The target was an AfsR/SARP family transcriptional regulator from Bacillales.

Target sequence: MSLFQQVTFVDGGQEIPLRWRTAKVQQLFLYLVQHRGTTVNKTAIIELLWPELEPEKANHQLYTAIYHIRKTLAPFSKYFQISNTSEGYKVKLEQTSLDVEQFERFFRSDLSLSAETIDEYEQAIALCRGDYLQEHNYIWAESERQRLQLQWVQTALKMVDWYYANDEWDKAITLCLDICQRYPLEEEAYFFLMKIFADMGRHSSVHKQYDQLTSVLWNELQEQPNPANTEWYQLWKQKNKE

Starting minibinder sequence: MRRRREKMSPEERELFIQLLKAQRRLRRAKDPEEIEALIAEIKALFEALAQFSGAMDPERFIRALEEFGRR

In silico complex, binder last:
Amino acid sequence: MSLFQQVTFVDGGQEIPLRWRTAKVQQLFLYLVQHRGTTVNKTAIIELLWPELEPEKANHQLYTAIYHIRKTLAPFSKYFQISNTSEGYKVKLEQTSLDVEQFERFFRSDLSLSAETIDEYEQAIALCRGDYLQEHNYIWAESERQRLQLQWVQTALKMVDWYYANDEWDKAITLCLDICQRYPLEEEAYFFLMKIFADMGRHSSVHKQYDQLTSVLWNELQEQPNPANTEWYQLWKQKNKE
Amino acid sequence: MRRRREKMSPEERELFIQLLKAQRRLRRAKDPEEIEALIAEIKALFEALAQFSGAMDPERFIRALEEFGRR
Repeated sequence: MSLFQQVTFVDGGQEIPLRWRTAKVQQLFLYLVQHRGTTVNKTAIIELLWPELEPEKANHQLYTAIYHIRKTLAPFSKYFQISNTSEGYKVKLEQTSLDVEQFERFFRSDLSLSAETIDEYEQAIALCRGDYLQEHNYIWAESERQRLQLQWVQTALKMVDWYYANDEWDKAITLCLDICQRYPLEEEAYFFLMKIFADMGRHSSVHKQYDQLTSVLWNELQEQPNPANTEWYQLWKQKNKE
Repeated sequence: MRRRREKMSPEERELFIQLLKAQRRLRRAKDPEEIEALIAEIKALFEALAQFSGAMDPERFIRALEEFGRR
């Protein structure tokens, strides 16, 4: 099952469309999947999905939504199990590879980066095809999106540093551009690009990256680049005026 | 990321921008007291955002930030 970028379920090499009765039924399922293996309290679900309804009506909506989830998942019951208690509902995923969990296991392994492990790093960052639940604007997913972004960016920048130190400049540039495209506010990626382009003698590209960084920080946050980046750029410009 | 912010209320969007700014400051911070204050600020901003959702649980992210801040 994939939760990065597009939510997909694959069985036997085939993508299986999970069809939801309504957008709220889909949201409830994905909320339970985020908390997989843990009971989610009924009050929390009601406050999320039906905050405007009186408790009795909200409980009926919840019961109906769970019924529809069970109906959709019935053909796949060996992979998805929904249980309930008096307190709430839990989804358990079994015999299912989840891309978020695969990436998390890699990150927690704290594997040292070397020539022997770079391929494992490449496989791990490739799991993250896009943001966690990218196609959905669920506010409740935002803290998990940012947590996974923090981990992915840390991993990717470690790889950039390794590629750069090992003269794999094309791979370092490609990965930095991917970071900037996914996360335009990730300032360190622009800083690596500027340093790599400077070492290559690609001076117009250094200016371009600094200008793009300055523009995005101002437009989005009304802030300037970090002083260290600005100082590096000004010193570099001084040395290369000629 | 911009599409998600465009669908937020003005109040939610402002909280989200403050989160981004606080995280940028956290990445630059070296003083342990400043790091702790920034993590507390980020936690409070997530708690304020949770008032719009009621369902957000930021604890895993706060722990990740604490590990990042310890370097």

All structures and binding outcomes here were predicted from modeled interfaces, and none was measured.

The first step changed the binder's arginine 5 to isoleucine, arginine 28 to glutamate and phenylalanine 46 to asparagine. On the target, these had respectively formed a salt bridge with Glu220, hydrogen-bonded to Asn226 and packed against Ser143. The substitutions were predicted to be strongly unfavorable for binding and were dropped. No reliable pose emerged, so the loss could not be traced to any one of them.

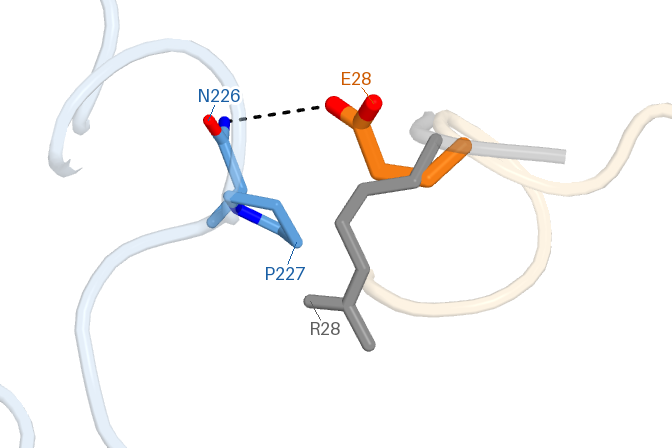
Arginine 28 to glutamate near target Asn226 and Pro227, with the old side chain gray, the new one orange and target residues blue. The close-ups each come from a single predicted structure, whose polar contacts are dashed; some don't hold up in repeat predictions, and the text doesn't count them.

The second step changed arginine 5 to leucine, glycine 54 to proline and phenylalanine 61 to methionine. Besides the Arg5 bridge, the binder had grazed target Glu47 with Gly54 and packed Phe61 against target Ser143, Gln146 and Arg147. Predicted association was favored over the starting design, and this variant became the parent sequence. Methionine kept all three partners, and binder Ala55 gained target Trp140. Leucine gave up the bridge, which was apparently dispensable, while proline may have stiffened its loop.

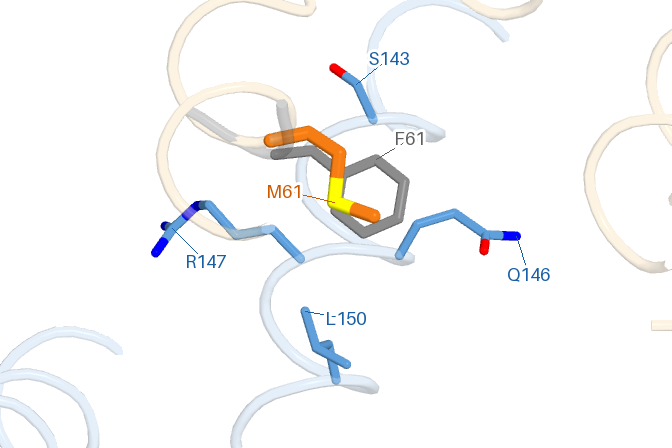
Phenylalanine 61 to methionine beside target Ser143, Gln146, Arg147 and Leu150.

Next came lysine 7 to alanine, lysine 21 to arginine, alanine 55 to glycine and phenylalanine 68 to tyrosine. Their respective target partners had been Asn137; Leu221 and Glu223; Tyr31, Leu48 and Trp140; and Leu150 and Gln154. The predicted binding verdict was favorable, and all four were carried forward. Ala7 made only faint contact, Gly55 traded packing for a backbone hydrogen bond to target Tyr31, and Tyr68 kept both partners. Arg21 added a hydrogen bond to target Gln222, a plausible benefit of its branched, donor-rich tip.

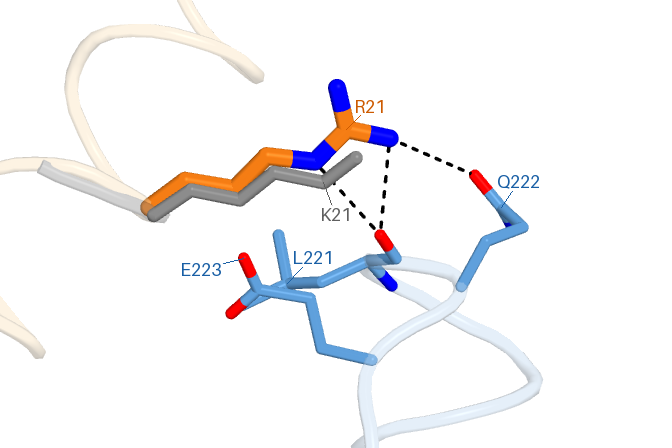
Lysine 21 to arginine beside target Leu221, Gln222 and Glu223.

The fourth step changed arginine 3 to leucine, isoleucine 17 to valine and arginine 60 to tyrosine. The first two had only brushed the target, whereas Arg60, in helix 4, had formed salt bridges with target Glu104 and Glu144. The set was predicted to be unfavorable for binding and was discarded. Tyrosine hydrogen-bonded to target His35 and the Gln34 backbone, which probably did not repay the lost charge pairing.

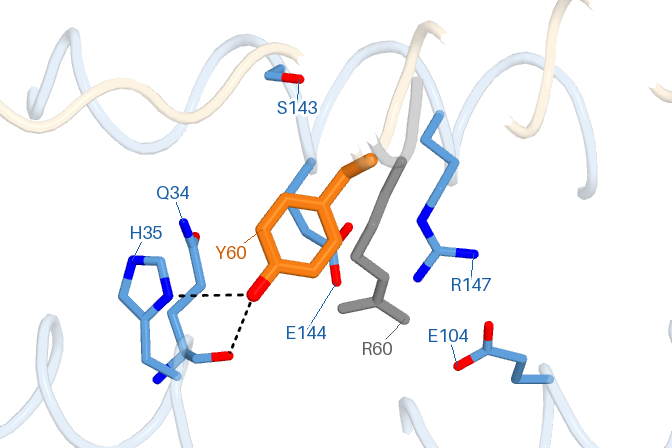
Arginine 60 to tyrosine among target Gln34, His35, Glu104, Glu144 and Arg147.

The fifth step combined arginine 3 to threonine, arginine 4 to glutamate, arginine 60 to glutamate and tyrosine 68 to leucine. Arg4, in helix 1, had bridged target Asp131 and Glu142, and the other three had the contacts already described. Modeled association was strongly disfavored relative to the parent sequence, which was retained. Glu4 paired with target Arg145 but faced Glu142, Glu60 faced target Glu144, and Leu68 lost target Gln154. Turning attraction into repulsion at two sites was the likeliest cause.

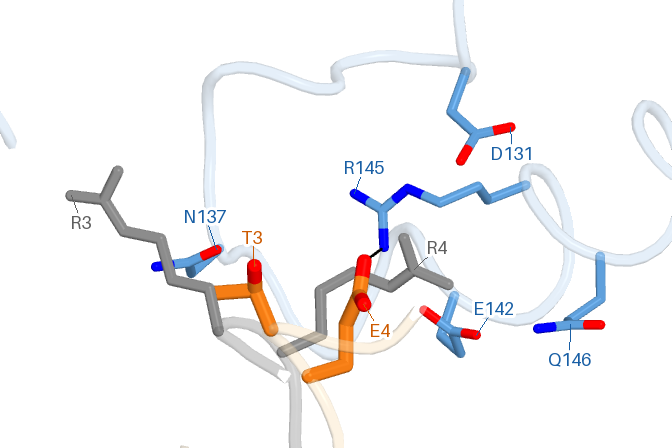
Arginine 4 to glutamate and arginine 3 to threonine near target Asp131, Asn137, Glu142 and Arg145.

The sixth step changed phenylalanine 52 to isoleucine, methionine 56 to leucine and aspartate 57 to histidine. Phe52 had no steady partner. In the adjoining loop, Met56 had packed against target Ile139, Trp140 and Ser143, and the Asp57 backbone had hydrogen-bonded to that serine. The computed verdict was favorable, giving a new parent sequence. Ile52 stayed clear of the target, while Leu56 and His57 preserved the old contacts. Histidine also hydrogen-bonded to target Tyr31 and packed against target His35, so a ring able to do both may have helped.

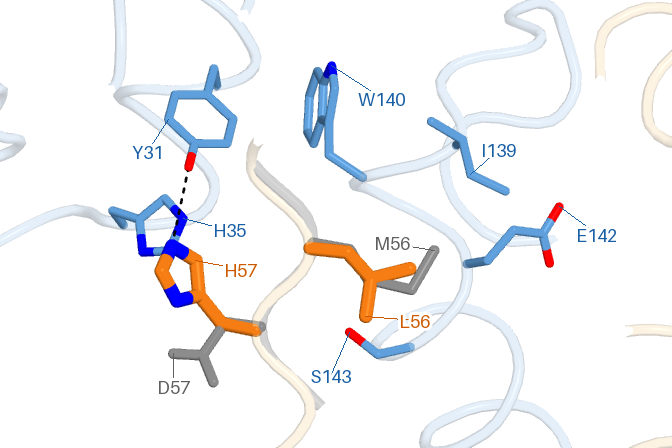
Methionine 56 to leucine and aspartate 57 to histidine beside target Tyr31, His35, Ile139, Trp140 and Ser143.

The seventh step changed methionine 1 to leucine, glutamate 14 to serine and glutamine 18 to arginine. Only Met1 had a steady target partner, Leu185. The substitutions were predicted to be neutral for binding and were not kept. Leucine supplied the same hydrophobic contact and the other two remained unengaged, which probably explained the tie.

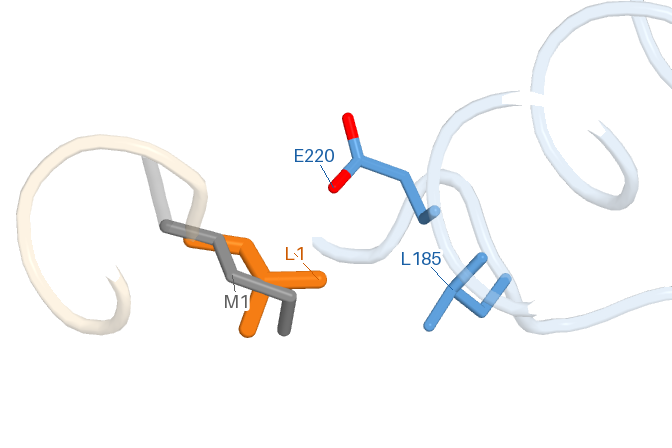
Methionine 1 to leucine near target Leu185 and Glu220.

Then came arginine 21 to methionine, arginine 24 to glutamate, phenylalanine 46 to methionine and histidine 57 to serine. Arg24, in helix 2, had bridged target Glu187 and Glu223, packed against Leu217 and hydrogen-bonded to Asn226 and the Gln224 backbone. Phe46 had rested on target Ser143 and Gln146, while Arg21 and His57 held the bonds gained earlier. Predicted association was heavily disfavored, and the parent sequence stood. Without a trustworthy pose the cause was uncertain, but placing a negative charge between two target glutamates was the main suspect.

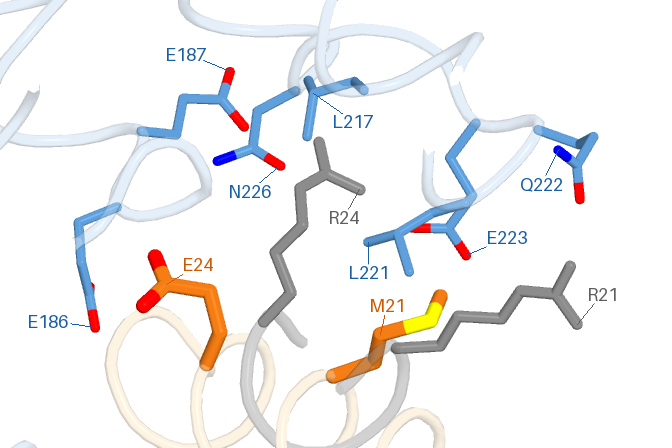
Arginine 24 to glutamate and arginine 21 to methionine, overlaid on the parent pose near target Glu187, Leu221, Gln222 and Glu223.

The ninth step changed glutamate 12 to glutamine, glutamate 14 to serine and glutamine 23 to asparagine. Glu12 had skimmed target Ile139, Glu14 had no lasting contact, and Gln23 had hydrogen-bonded to target Gln146. The predicted verdict was neutral, leaving the parent sequence unchanged. The shorter asparagine hardly reached its partner, and binder Leu20 picked up target Leu185. The hydrogen bond seemed to be either minor or compensated for.

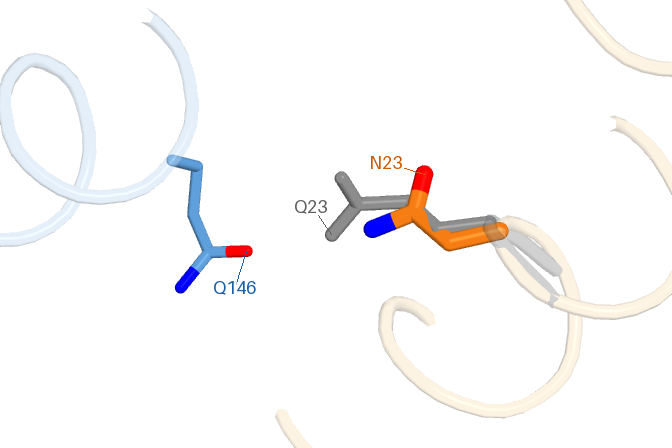
Glutamine 23 to asparagine beside target Gln146.

The tenth step changed arginine 21 to lysine, glycine 55 to alanine and leucine 56 to phenylalanine. Arg21 had hydrogen-bonded to target Leu221 and Gln222, Gly55 had done so to target Tyr31, and Leu56 had packed against target Ile139, Trp140 and Ser143. The combination was computed to be unfavorable for binding and was set aside. Those hydrogen bonds disappeared, Phe56 exchanged target Trp140 for Glu142, and binder Pro54 lost its packing on target Glu47 and Leu48. The bulkier loop may have seated poorly, although lysine could have shared the blame.

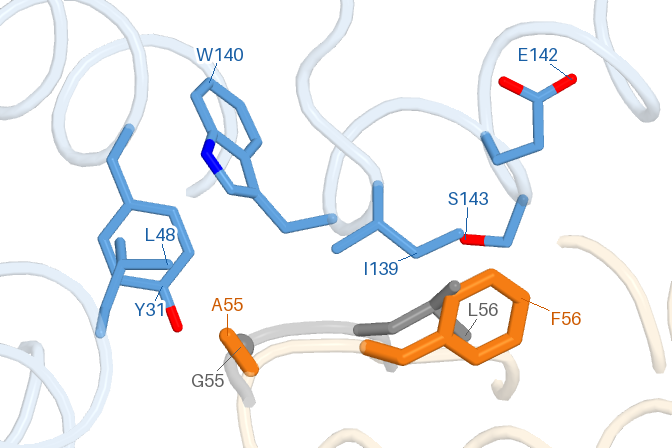
Leucine 56 to phenylalanine and glycine 55 to alanine near target Tyr31, Leu48, Ile139, Trp140 and Glu142.

The eleventh step changed arginine 3 to alanine, glutamine 23 to asparagine and phenylalanine 46 to methionine. On the target, these had respectively grazed Asn137, bonded to Gln146 and packed against Ser143 and Gln146. Expected association was on par with the parent sequence, which stayed in place. Asparagine kept the hydrogen bond this time, while methionine packed only against Ser143. This tolerance suggested that Met46 had not driven the loss in the eighth step.

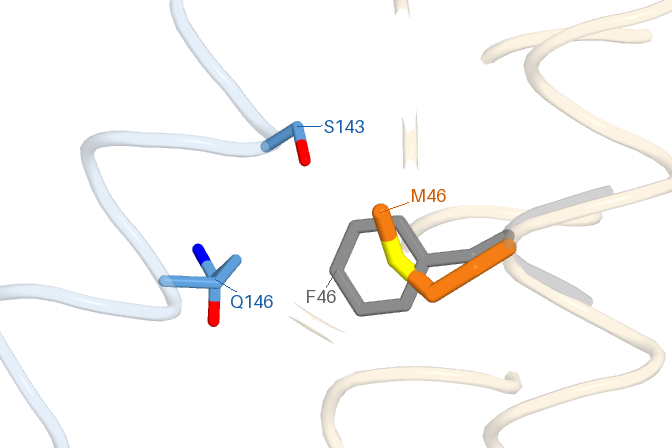
Phenylalanine 46 to methionine beside target Ser143 and Gln146.

Next were leucine 5 to phenylalanine, glutamine 23 to glutamate, proline 54 to asparagine and tyrosine 68 to phenylalanine. Leu5 had brushed target Glu220, Gln23 had bonded to target Gln146, Pro54 had lain against target Glu47 and Leu48, and Tyr68 against target Leu150 and Gln154. The modeled verdict was unfavorable, and none was adopted. Phe5 and Phe68 kept similar contacts, and Asn54 added a bond to the target's Glu47 backbone. Glu23 lost its hydrogen bond, and binder Met8, Phe16 and Phe46 each lost some packing. The contacts did not single out a cause.

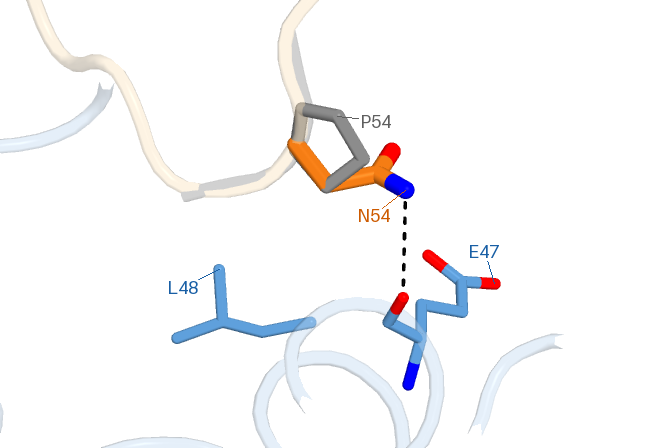
Proline 54 to asparagine beside target Glu47 and Leu48.

The thirteenth step changed arginine 4 to glutamate, serine 53 to lysine and methionine 61 to tryptophan. Arg4 had bridged target Asp131 and Glu142, Ser53 had touched target Ile139, and Met61 had rested on target Ser143, Gln146 and Arg147. The set was predicted to be strongly unfavorable for binding and was dropped. Lys53 and Trp61 kept their partners, with tryptophan adding target Leu150. Glu4 again faced target Glu142, and nearby binder Ala7 and Met8 lost their packing, pointing toward the charge reversal.

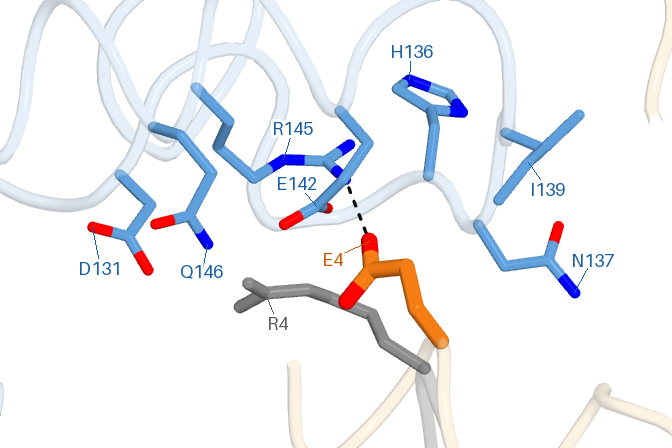
Arginine 4 to glutamate among target Asp131, Asn137, Glu142 and Arg145.

The fourteenth step altered helix 4, changing arginine 60 to glutamine, leucine 65 to methionine and tyrosine 68 to tryptophan. Arg60 had paired with target Glu104 and Glu144, while Leu65 had grazed target Leu150 and Tyr68 had packed against it. Computed association was sharply disfavored relative to the parent sequence, which was kept. The binder took a different pose, with Met65 against target Glu220 and neither Gln60 nor Trp68 steadily engaged. Lost charge, added bulk or both may have dislodged the helix.

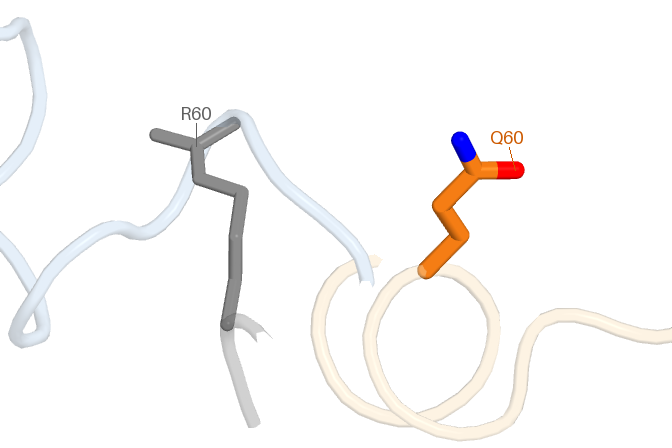
Arginine 60 to glutamine in superimposed models, with no target residue near enough to draw.

The fifteenth step changed arginine 3 to glycine, arginine 4 to tyrosine and arginine 60 to phenylalanine. Arg3 had skimmed target Asn137, while Arg4 and Arg60 had each held acidic target residues. The predicted verdict was strongly unfavorable, and the variant was discarded. Tyr4 packed against target Asn137, Glu142 and Arg145, and Phe60 against target Gln34, His35, Ser143 and Glu144. Aromatic packing apparently could not replace the salt bridges, even with a new one between binder Glu67 and target Arg108.

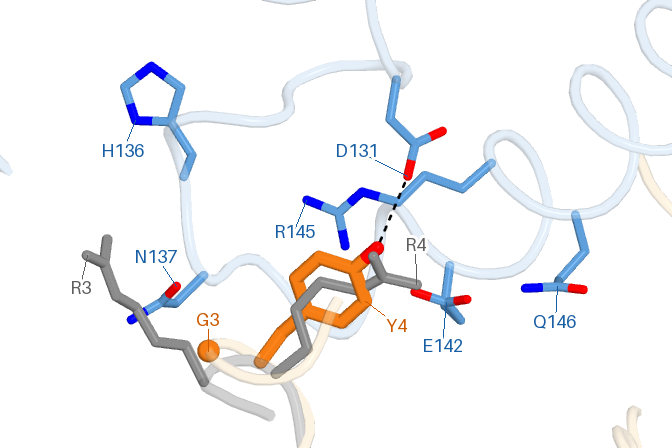
Arginine 4 to tyrosine and arginine 3 to glycine near target Asp131, Asn137, Glu142 and Arg145.

The best design carried the substitutions of the second, third and sixth steps. It had a confidently modeled interface and was predicted to bind far better than the starting design.

Final sequence: MRRRLEAMSPEERELFIQLLRAQRRLRRAKDPEEIEALIAEIKALFEALAQISPGLHPERMIRALEEYGRR

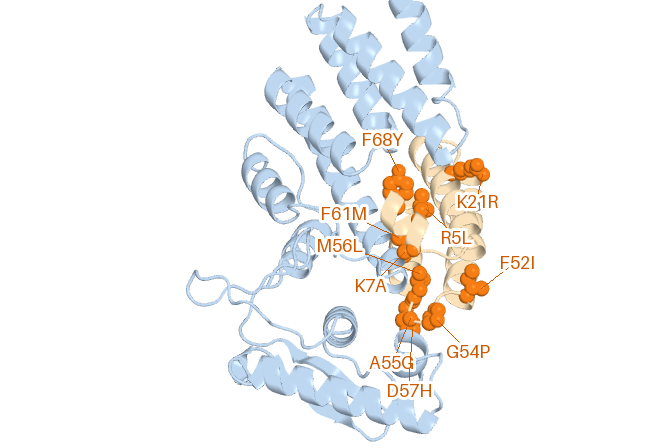
The final complex, with the target pale blue, the binder pale orange and the substituted side chains as orange spheres.

Although no substitution was tested alone, the predictions favored arginines facing the target's acidic patches: binder Arg4 at Asp131 and Glu142, Arg24 at Glu187 and Glu223, and Arg60 at Glu104 and Glu144. They also favored binder Arg21 beside target Gln222, and a binder loop of Pro54, Gly55, Leu56 and His57 against target Tyr31, His35, Leu48 and Trp140. Nonpolar surface from binder Met61 and Tyr68 suited the target helix running from Ser143 to Gln154. Binder positions 1, 3, 14 and 18 tolerated change, as did asparagine at 23 and methionine at 46. The predictions argued against acidic residues at binder positions 4, 24 and 60, against uncharged replacements at 4 and 60, and more tentatively against extra bulk at 55 and 56.